Student: What is the target?

Tutor: A KH domain-containing protein, or possibly one domain of it, from a Candidatus Aenigmatarchaeota archaeon.

Student: Here is its sequence: MKDTVVLTEERAKMLRNKKEWVEKIERLSNCKISLEDQEVTIEGNDPITVLRVKEVFRALNRGFDLNTALYLLDENYFLDIIDVKDYGKSRERQIQLKGRVIGKEGSIKRMIEEKTGTKICVHGKTISIIGRWENLQVARKAIEMLLEGKMHSSVQKFLEQNFVA

And the starting design, an 89-residue minibinder: GTEEFRRALEEVAELLKRVEEAAARKDPKGRREALRLILDAMGVANKAKIRYKELLAASESENAEEYKKIIEELEMVIYELRKLKEQFQ

Structure prediction before any mutation:
């Protein structure tokens, strides 16, 4: 089974300088991985494992660190990517929407992460989530409420009523 | 039994029909709705997979082979749904 991920120029440059990151992913997944220019090629015997490795690289591409992205090798962890452009057309509106999700001094993002047990990365035009399935679903809903303009108190109430173990 | 598995597949199929309808809008609202529906379908399949893993762990040997096959089929459903989600992201 063989698949590819196209990285941003920035992420490809970073990974070329951090060969130990790619080597660690290879060891943990038992996949063969090569990086040429901006293209990561993933080869393995199990298509499910190849897809999980692809998700690790997609997470690195979204700005997650290696240790967080490596959770995606576990069948219980999922990546979700929310496109901010779906909620606002202008650059100014998109910056405002990202600000709502981050909150003053990162307080809103941190609250969601802590209450749901997820990791959230706001990068470029996306808001990405890594977490266990049920936790990720709660985090996604909270983020969507913020992007739709709901009050912070409504988001806090939702999180308190929908905590996950 | 296989009833929970059959119901999960039927619900996934119904959700996928709605994904097609939402995607036909070809606008950001349709794309968001399609992604939401795909996530719902992944949730249905994942919940069923967890349930059959619990049944496998609690089972005597006579049902174990059937539950293992169901778990494998649900893993492939989740794999295909993840691939579909990628097309919308």
């Amino acid at each position: 089974m063989k698949d590819t991920v196209v990285l941003t120029e920035e992420r490809a440059k970073m990974l070329r300088n951090k060969k130990e990151w790619v080597e660690k992913i290879e060891r943990l997944s038992n996949c063969k991985i090569s990086l040429e220019d901006q293209e990561v090629t993933i080869e393995g015997n199990d298509p499910i494992t190849v897809l999980r490795v692809k998700e690790v690289f997609r997470a690195l591409n979204r700005g997650f660190d290696l240790n967080t992205a490596l959770y995606l090798l576990d069948e219980n962890y999922f990546l979700d990517i929310i496109d901010v452009k779906d909620y606002g057309k202008s650059r100014e509106r998109q910056i405002q929407l990202k600000g709502r999700v981050i909150g003053k001094e990162g307080s809103i993002k941190r609250m969601i992460e802590e209450k749901t047990g997820t990791k959230i990365c706001v990068h470029g035009k996306t808001i990405s989530i890594i977490g266990r399935w049920e936790n990720l679903q709660v985090a996604r809903k909270a983020i969507e409420m913020l992007l739709e303009g709901k009050m912070h108190s409504s988001v806090q109430k939702f999180l308190e009523q929908n905590f996950v173990a | 039994g296989t009833e929970e598995f059959r119901r999960a597949l039927e619900e996934v199929a119904e959700l996928l029909k709605r994904v097609e309808e939402a995607a036909a809008r070809k606008d950001p609202k349709g794309r968001r709705e399609a992604l939401r529906l795909i996530l719902d379908a992944m949730g249905v399949a994942n919940k069923a997979k967890i349930r059959y893993k619990e049944l496998l762990a609690a089972s005597e040997s006579e049902n174990a082979e059937e539950y293992k096959k169901i778990i494998e089929e649900l893993e492939m459903v989740i794999y295909e749904l993840r691939k579909l989600k990628e097309q919308f992201q």

Where do they meet?

Tutor: The binder's second and third helices cover a site that includes the target's helical stretch from Pro47 to Arg58, the strand around Phe78, and Glu75, Asp86, Tyr87 and Trp133. Every structure and outcome here is computed, not measured.

Student: What's the likely effect of E86I on the binder?

Tutor: Likely a gain in binding, so it becomes the running best. Glu86, in the third helix, forms a salt bridge with target Lys54; isoleucine gives that up and rests against target Arg58. Long charged side chains have hydrocarbon stems, which may suit a nonpolar neighbor.

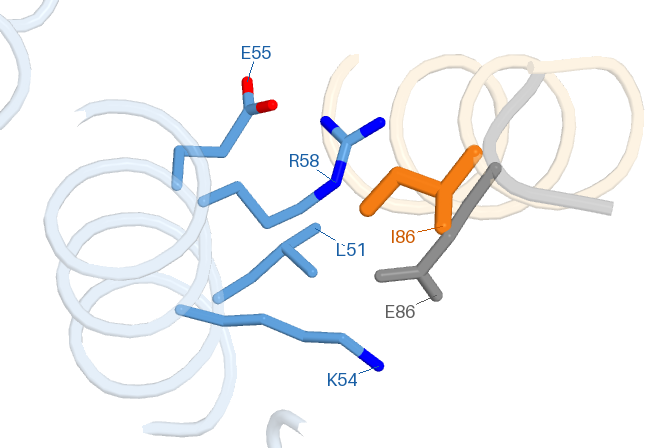
E86I beside target Leu51, Lys54, Glu55 and Arg58, with the old side chain gray, the new one orange and target residues blue. In every panel, a dashed line is a polar contact in that particular model; the text goes by what most predictions agree on, which may be fewer bonds.

Student: How would Y79W change engagement with the target?

Tutor: It greatly weakens predicted engagement, so tyrosine stays. On the third helix, Tyr79 lies against target Pro47, Ile48 and Leu51. Tryptophan keeps the latter two but trades Pro47 for Arg52. Its larger double ring probably fits this hydrophobic patch poorly.

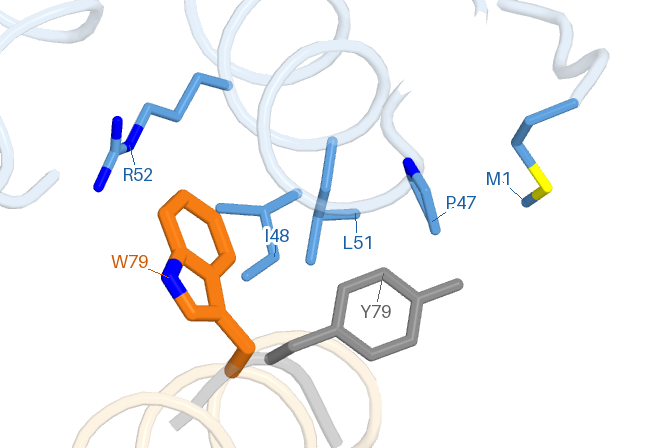
Y79W with target Pro47, Ile48, Leu51 and Arg52.

Student: What would you expect from I86W?

Tutor: Expect weaker binding; isoleucine stays. Tryptophan reaches beyond target Arg58 to Leu51, Lys54 and Glu55, but binder Gln89 loses its hydrogen bond to Arg58. The bulk may disturb its neighbors, so touching more of the target need not help.

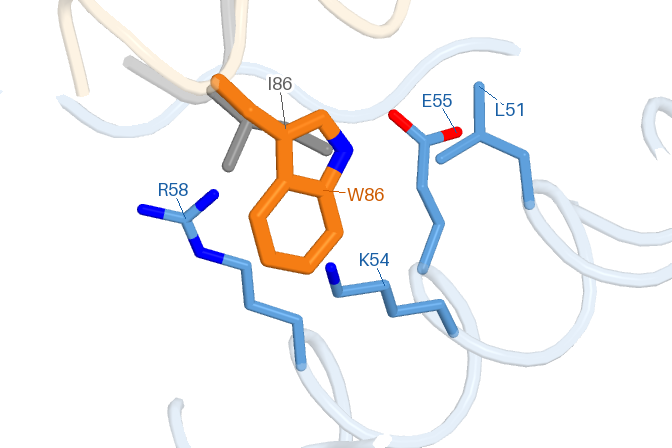
I86W with target Leu51, Lys54, Glu55 and Arg58.

Student: Would the I78V variant lose grip on the target?

Tutor: No, its predicted grip tightens, and it is the new running best. Neither side chain at this third-helix position makes lasting contact with the target. Elsewhere, binder Leu39 gains contact with target Asp80, and binder Ile86 with target Leu51. The smaller valine may let the helices settle differently, but that is an inference.

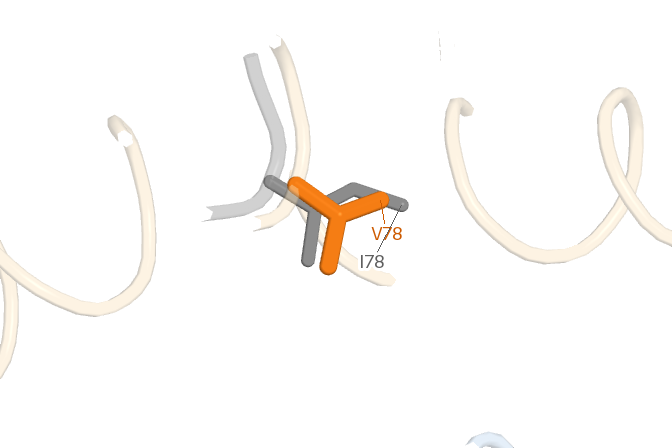
I78V, with no target residue close enough to be drawn.

Student: Does the G43P variant outperform the running best?

Tutor: No, it is predicted to underperform, so glycine stays. Gly43, in the second helix, only grazes target Trp133. Proline presses against that ring, but binder Pro28 loses contact with target Asp86, and binder Arg32 its hydrogen bond to target Tyr87. Proline lacks the backbone hydrogen a helix needs, so it may bend this one.

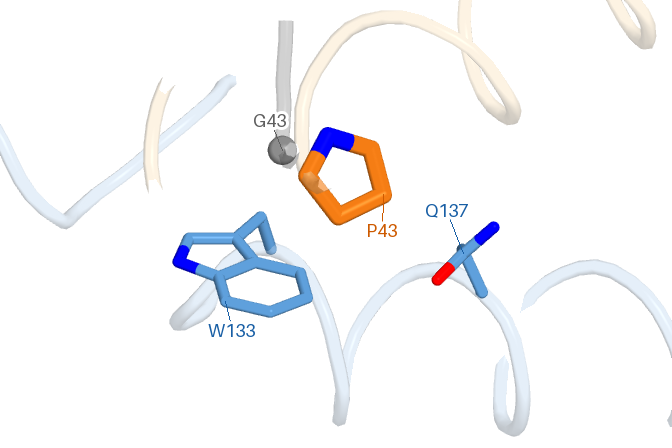
G43P with target Trp133 and Gln137.

Student: Would the binder bind better or worse after N46H?

Tutor: Better, by prediction, and the swap is carried forward. Asn46, in the second helix, hydrogen-bonds to the backbone of target Glu75 and touches target Phe78. Histidine keeps the Phe78 contact while lying against and hydrogen-bonding to target Asn76. A polar ring plausibly suits a spot with both aromatic and polar neighbors. The backbone of binder Leu39 also gains a hydrogen bond to target Trp133.

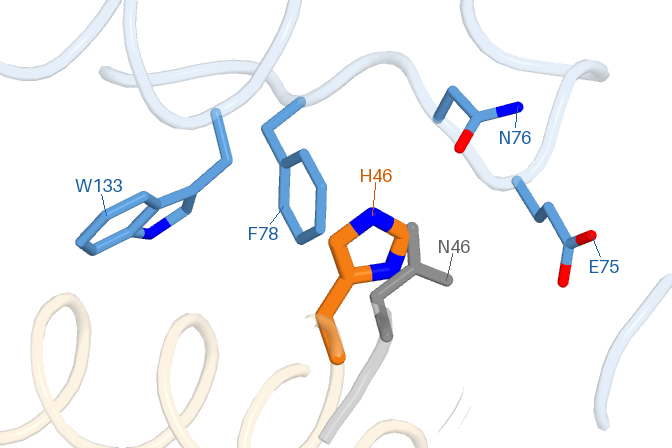
N46H with target Glu75, Asn76, Phe78 and Trp133.

Student: What's the likely effect of P28S?

Tutor: Likely no real change in binding, so the running best stands. Near the start of the second helix, serine touches target Asp86 as proline does. Binder Arg32 loses its hydrogen bond to that residue's backbone, and binder Arg36 its salt bridge to target Glu144, apparently at little cost.

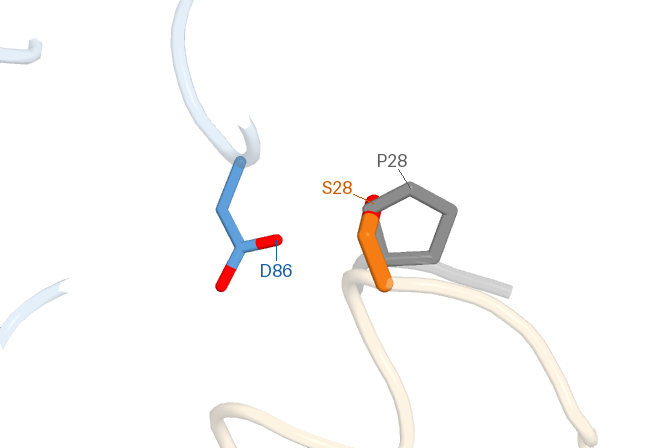
P28S with target Asp86.

Student: How would K53R+K85R+I86F change engagement?

Tutor: Predicted engagement weakens, and this step is discarded. The arginines preserve the lysines' salt bridges, from binder position 53 to target Glu75 and from 85 to target Glu55. Phe86 extends beyond target Lys54 and Arg58 to Leu51 and Glu55, much like tryptophan. Excess bulk is a suspect again, but the swaps come together, so none can be singled out.

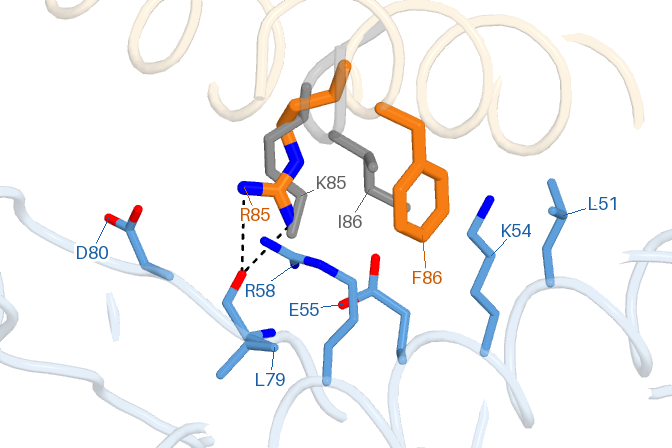
I86F and K85R with target Leu51, Lys54, Glu55, Arg58, Leu79 and Asp80.

Student: What would you expect from K47S+I50M+R82H?

Tutor: Expect weaker binding, so none is kept. In the second helix, Ser47 gives up most of lysine's contact with target Trp133, while Met50, like isoleucine, only brushes target Glu75 and Asn76. In the third, His82 keeps arginine's contacts with target Leu51 and Glu55 and adds a hydrogen bond to Glu55. Binder Leu39 loses its bond to Trp133. Weaker contact around that ring may matter, but no swap is isolated.

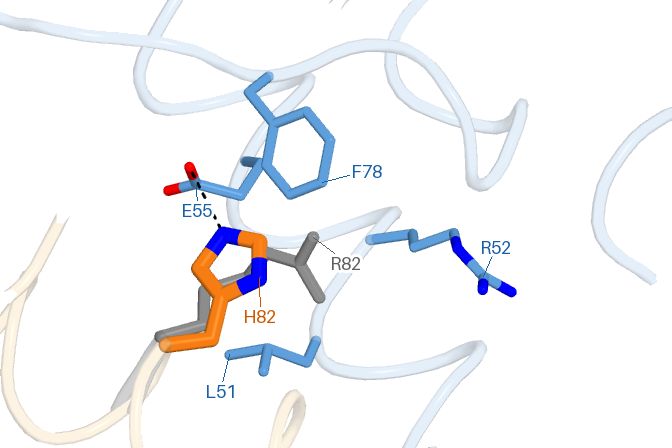
R82H with target Leu51, Arg52, Glu55 and Phe78.

Student: Would the K47Q variant lose grip?

Tutor: No, its predicted grip stays about the same, and lysine remains. Glutamine lies against target Trp133 as lysine does, suggesting that this contact doesn't need a positive charge.

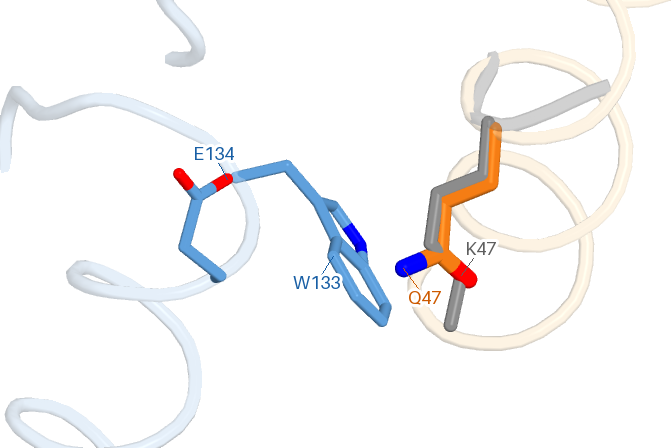
K47Q with target Trp133 and Glu134.

Student: Does P28S+R32I+K85Q outperform the running best?

Tutor: Yes, it is predicted to, and all three swaps are carried forward. Ser28 now hydrogen-bonds to target Asp86. Ile32 loses arginine's bond to the Asp86 backbone but still covers target Asp86 and Tyr87. Gln85 hardly contacts the target: it gives up lysine's salt bridge to Glu55 and bond to the Leu79 backbone, but also removes a positive charge near Arg58.

Student: Which swap deserves the credit?

Tutor: We can't tell. P28S alone makes little predicted difference, which points to the other swaps or to the combination.

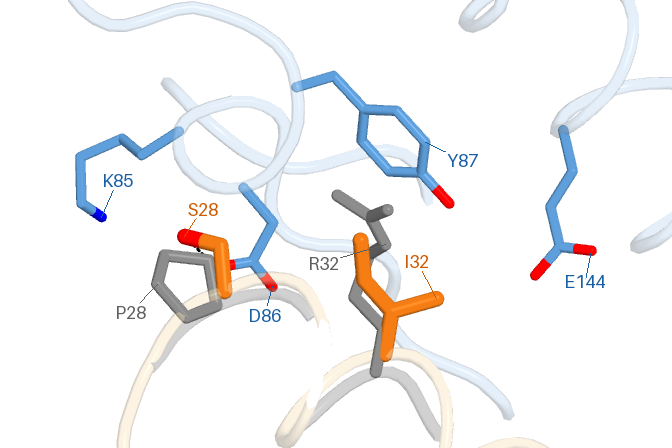
R32I and P28S with target Lys85, Asp86, Tyr87 and Glu144.

Student: Would the binder bind better or worse after K53R alone?

Tutor: Neither; predicted binding is similar, so lysine stays. Both side chains reach from the second helix to form a salt bridge with target Glu75, so either positive residue seems to serve. This hints that the earlier loss with K53R+K85R+I86F comes from the other swaps, although the surrounding design differs.

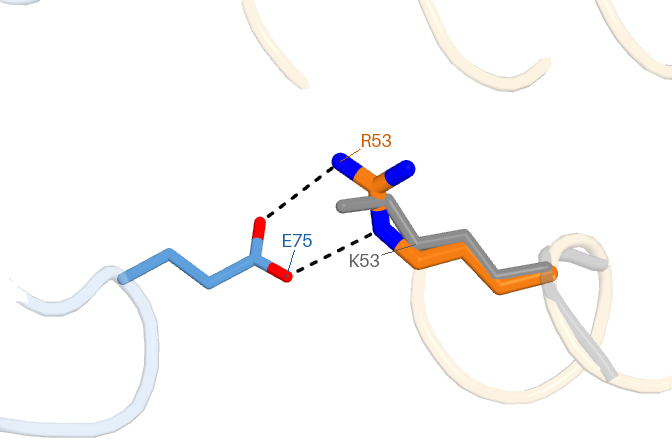
K53R with target Glu75.

Student: What's the likely effect of I86E?

Tutor: Likely a loss in binding, so isoleucine stays. Glutamate restores the salt bridge with target Lys54 but gives up isoleucine's packing against Lys54 and Arg58. Binder Lys83 also loses contact with target Leu51. As in the first step, compact nonpolar packing seems worth more here than an ion pair, which must compete with water.

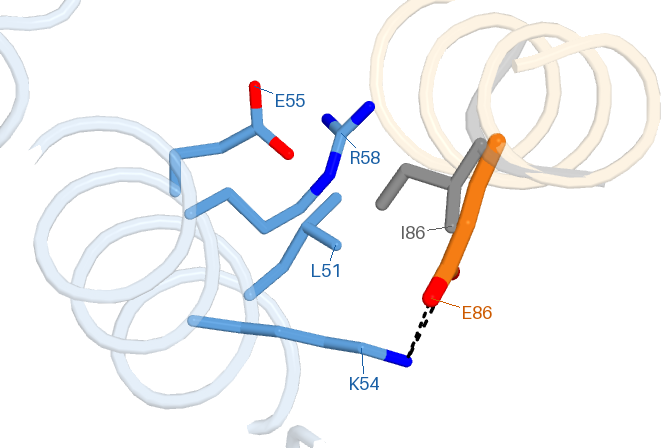
I86E with target Leu51, Lys54, Glu55 and Arg58.

Student: How would Q85L change engagement?

Tutor: It sharply weakens predicted engagement, and glutamine stays. Gln85 only skims target Glu55, Leu79 and Asp80, yet with leucine the binder has no reliably predicted placement, so there are no new contacts to explain the loss. Perhaps this position, near acidic side chains, needs a polar residue.

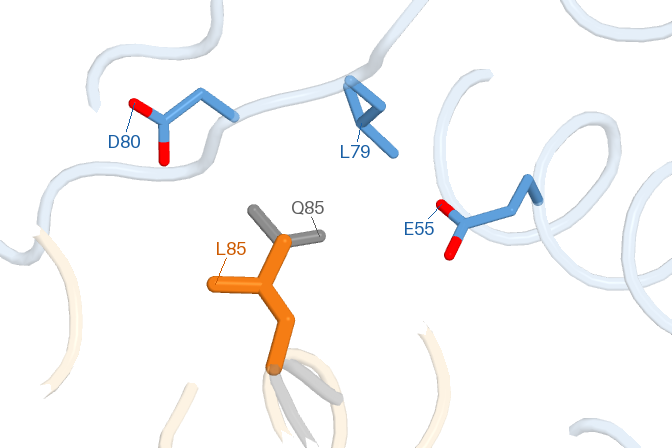
The Q85L variant laid onto the earlier design's pose, with target Glu55, Leu79 and Asp80.

Student: What would you expect from M76F?

Tutor: Expect roughly unchanged binding, so methionine stays. Met76, in the third helix, has only glancing contact with target Ile48, and phenylalanine makes no lasting contact. Binder His46 loses its hydrogen bond to target Asn76 with little apparent cost, so that bond alone probably doesn't explain histidine's benefit.

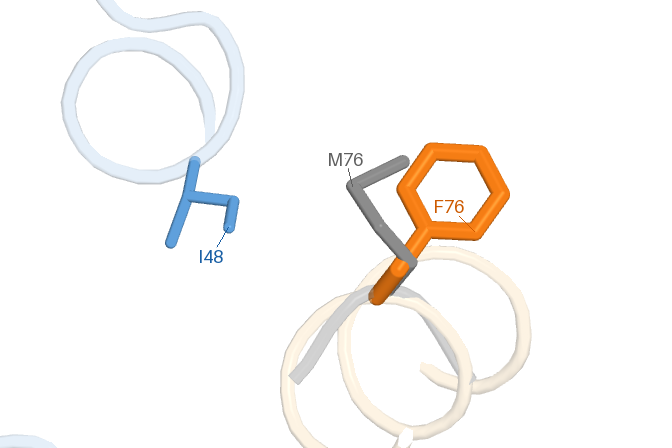
M76F with target Ile48.

Student: Which design is best overall?

Tutor: The one carrying P28S+R32I+N46H+I78V+K85Q+E86I. It is predicted to bind far better than the start, with a confidently modelled interface.

Its sequence is: GTEEFRRALEEVAELLKRVEEAAARKDSKGRIEALRLILDAMGVAHKAKIRYKELLAASESENAEEYKKIIEELEMVVYELRKLQIQFQ

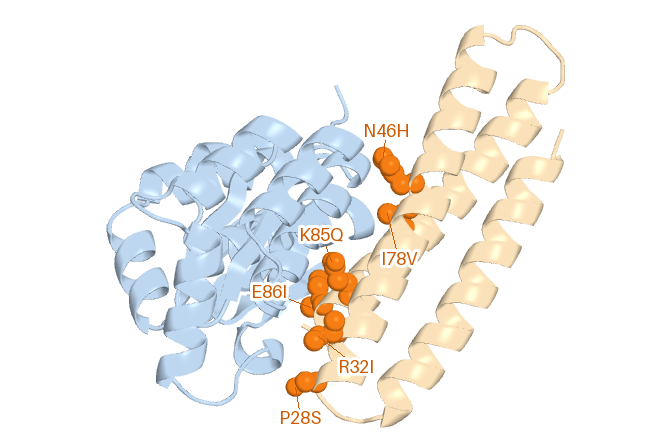
The whole final complex, with the target pale blue, the binder pale orange and side chains that differ from the start as orange spheres.

Student: So what does this target want from a binder?

Tutor: On the binder's third helix, the predictions favor tyrosine at 79 against target Pro47, Ile48 and Leu51, and compact, nonpolar isoleucine at 86 against target Lys54 and Arg58. They also favor polar glutamine at 85 and the smaller valine at 78, though neither makes much contact.

On the second helix, they favor histidine at 46 beside target Asn76 and Phe78, and accept lysine or arginine at 53 facing target Glu75. Ser28 and Ile32, by target Asp86 and Tyr87, are favored as a package with Gln85. Binder Arg31, Leu39 and Met42 also carry the modelled interface, against target Asp83 and Asp86, Trp133, and Phe78 respectively, but no step varies them.

The predictions argue most strongly against tryptophan at binder position 79 and leucine at 85, and also against proline at 43 and glutamate or a bulky aromatic at 86.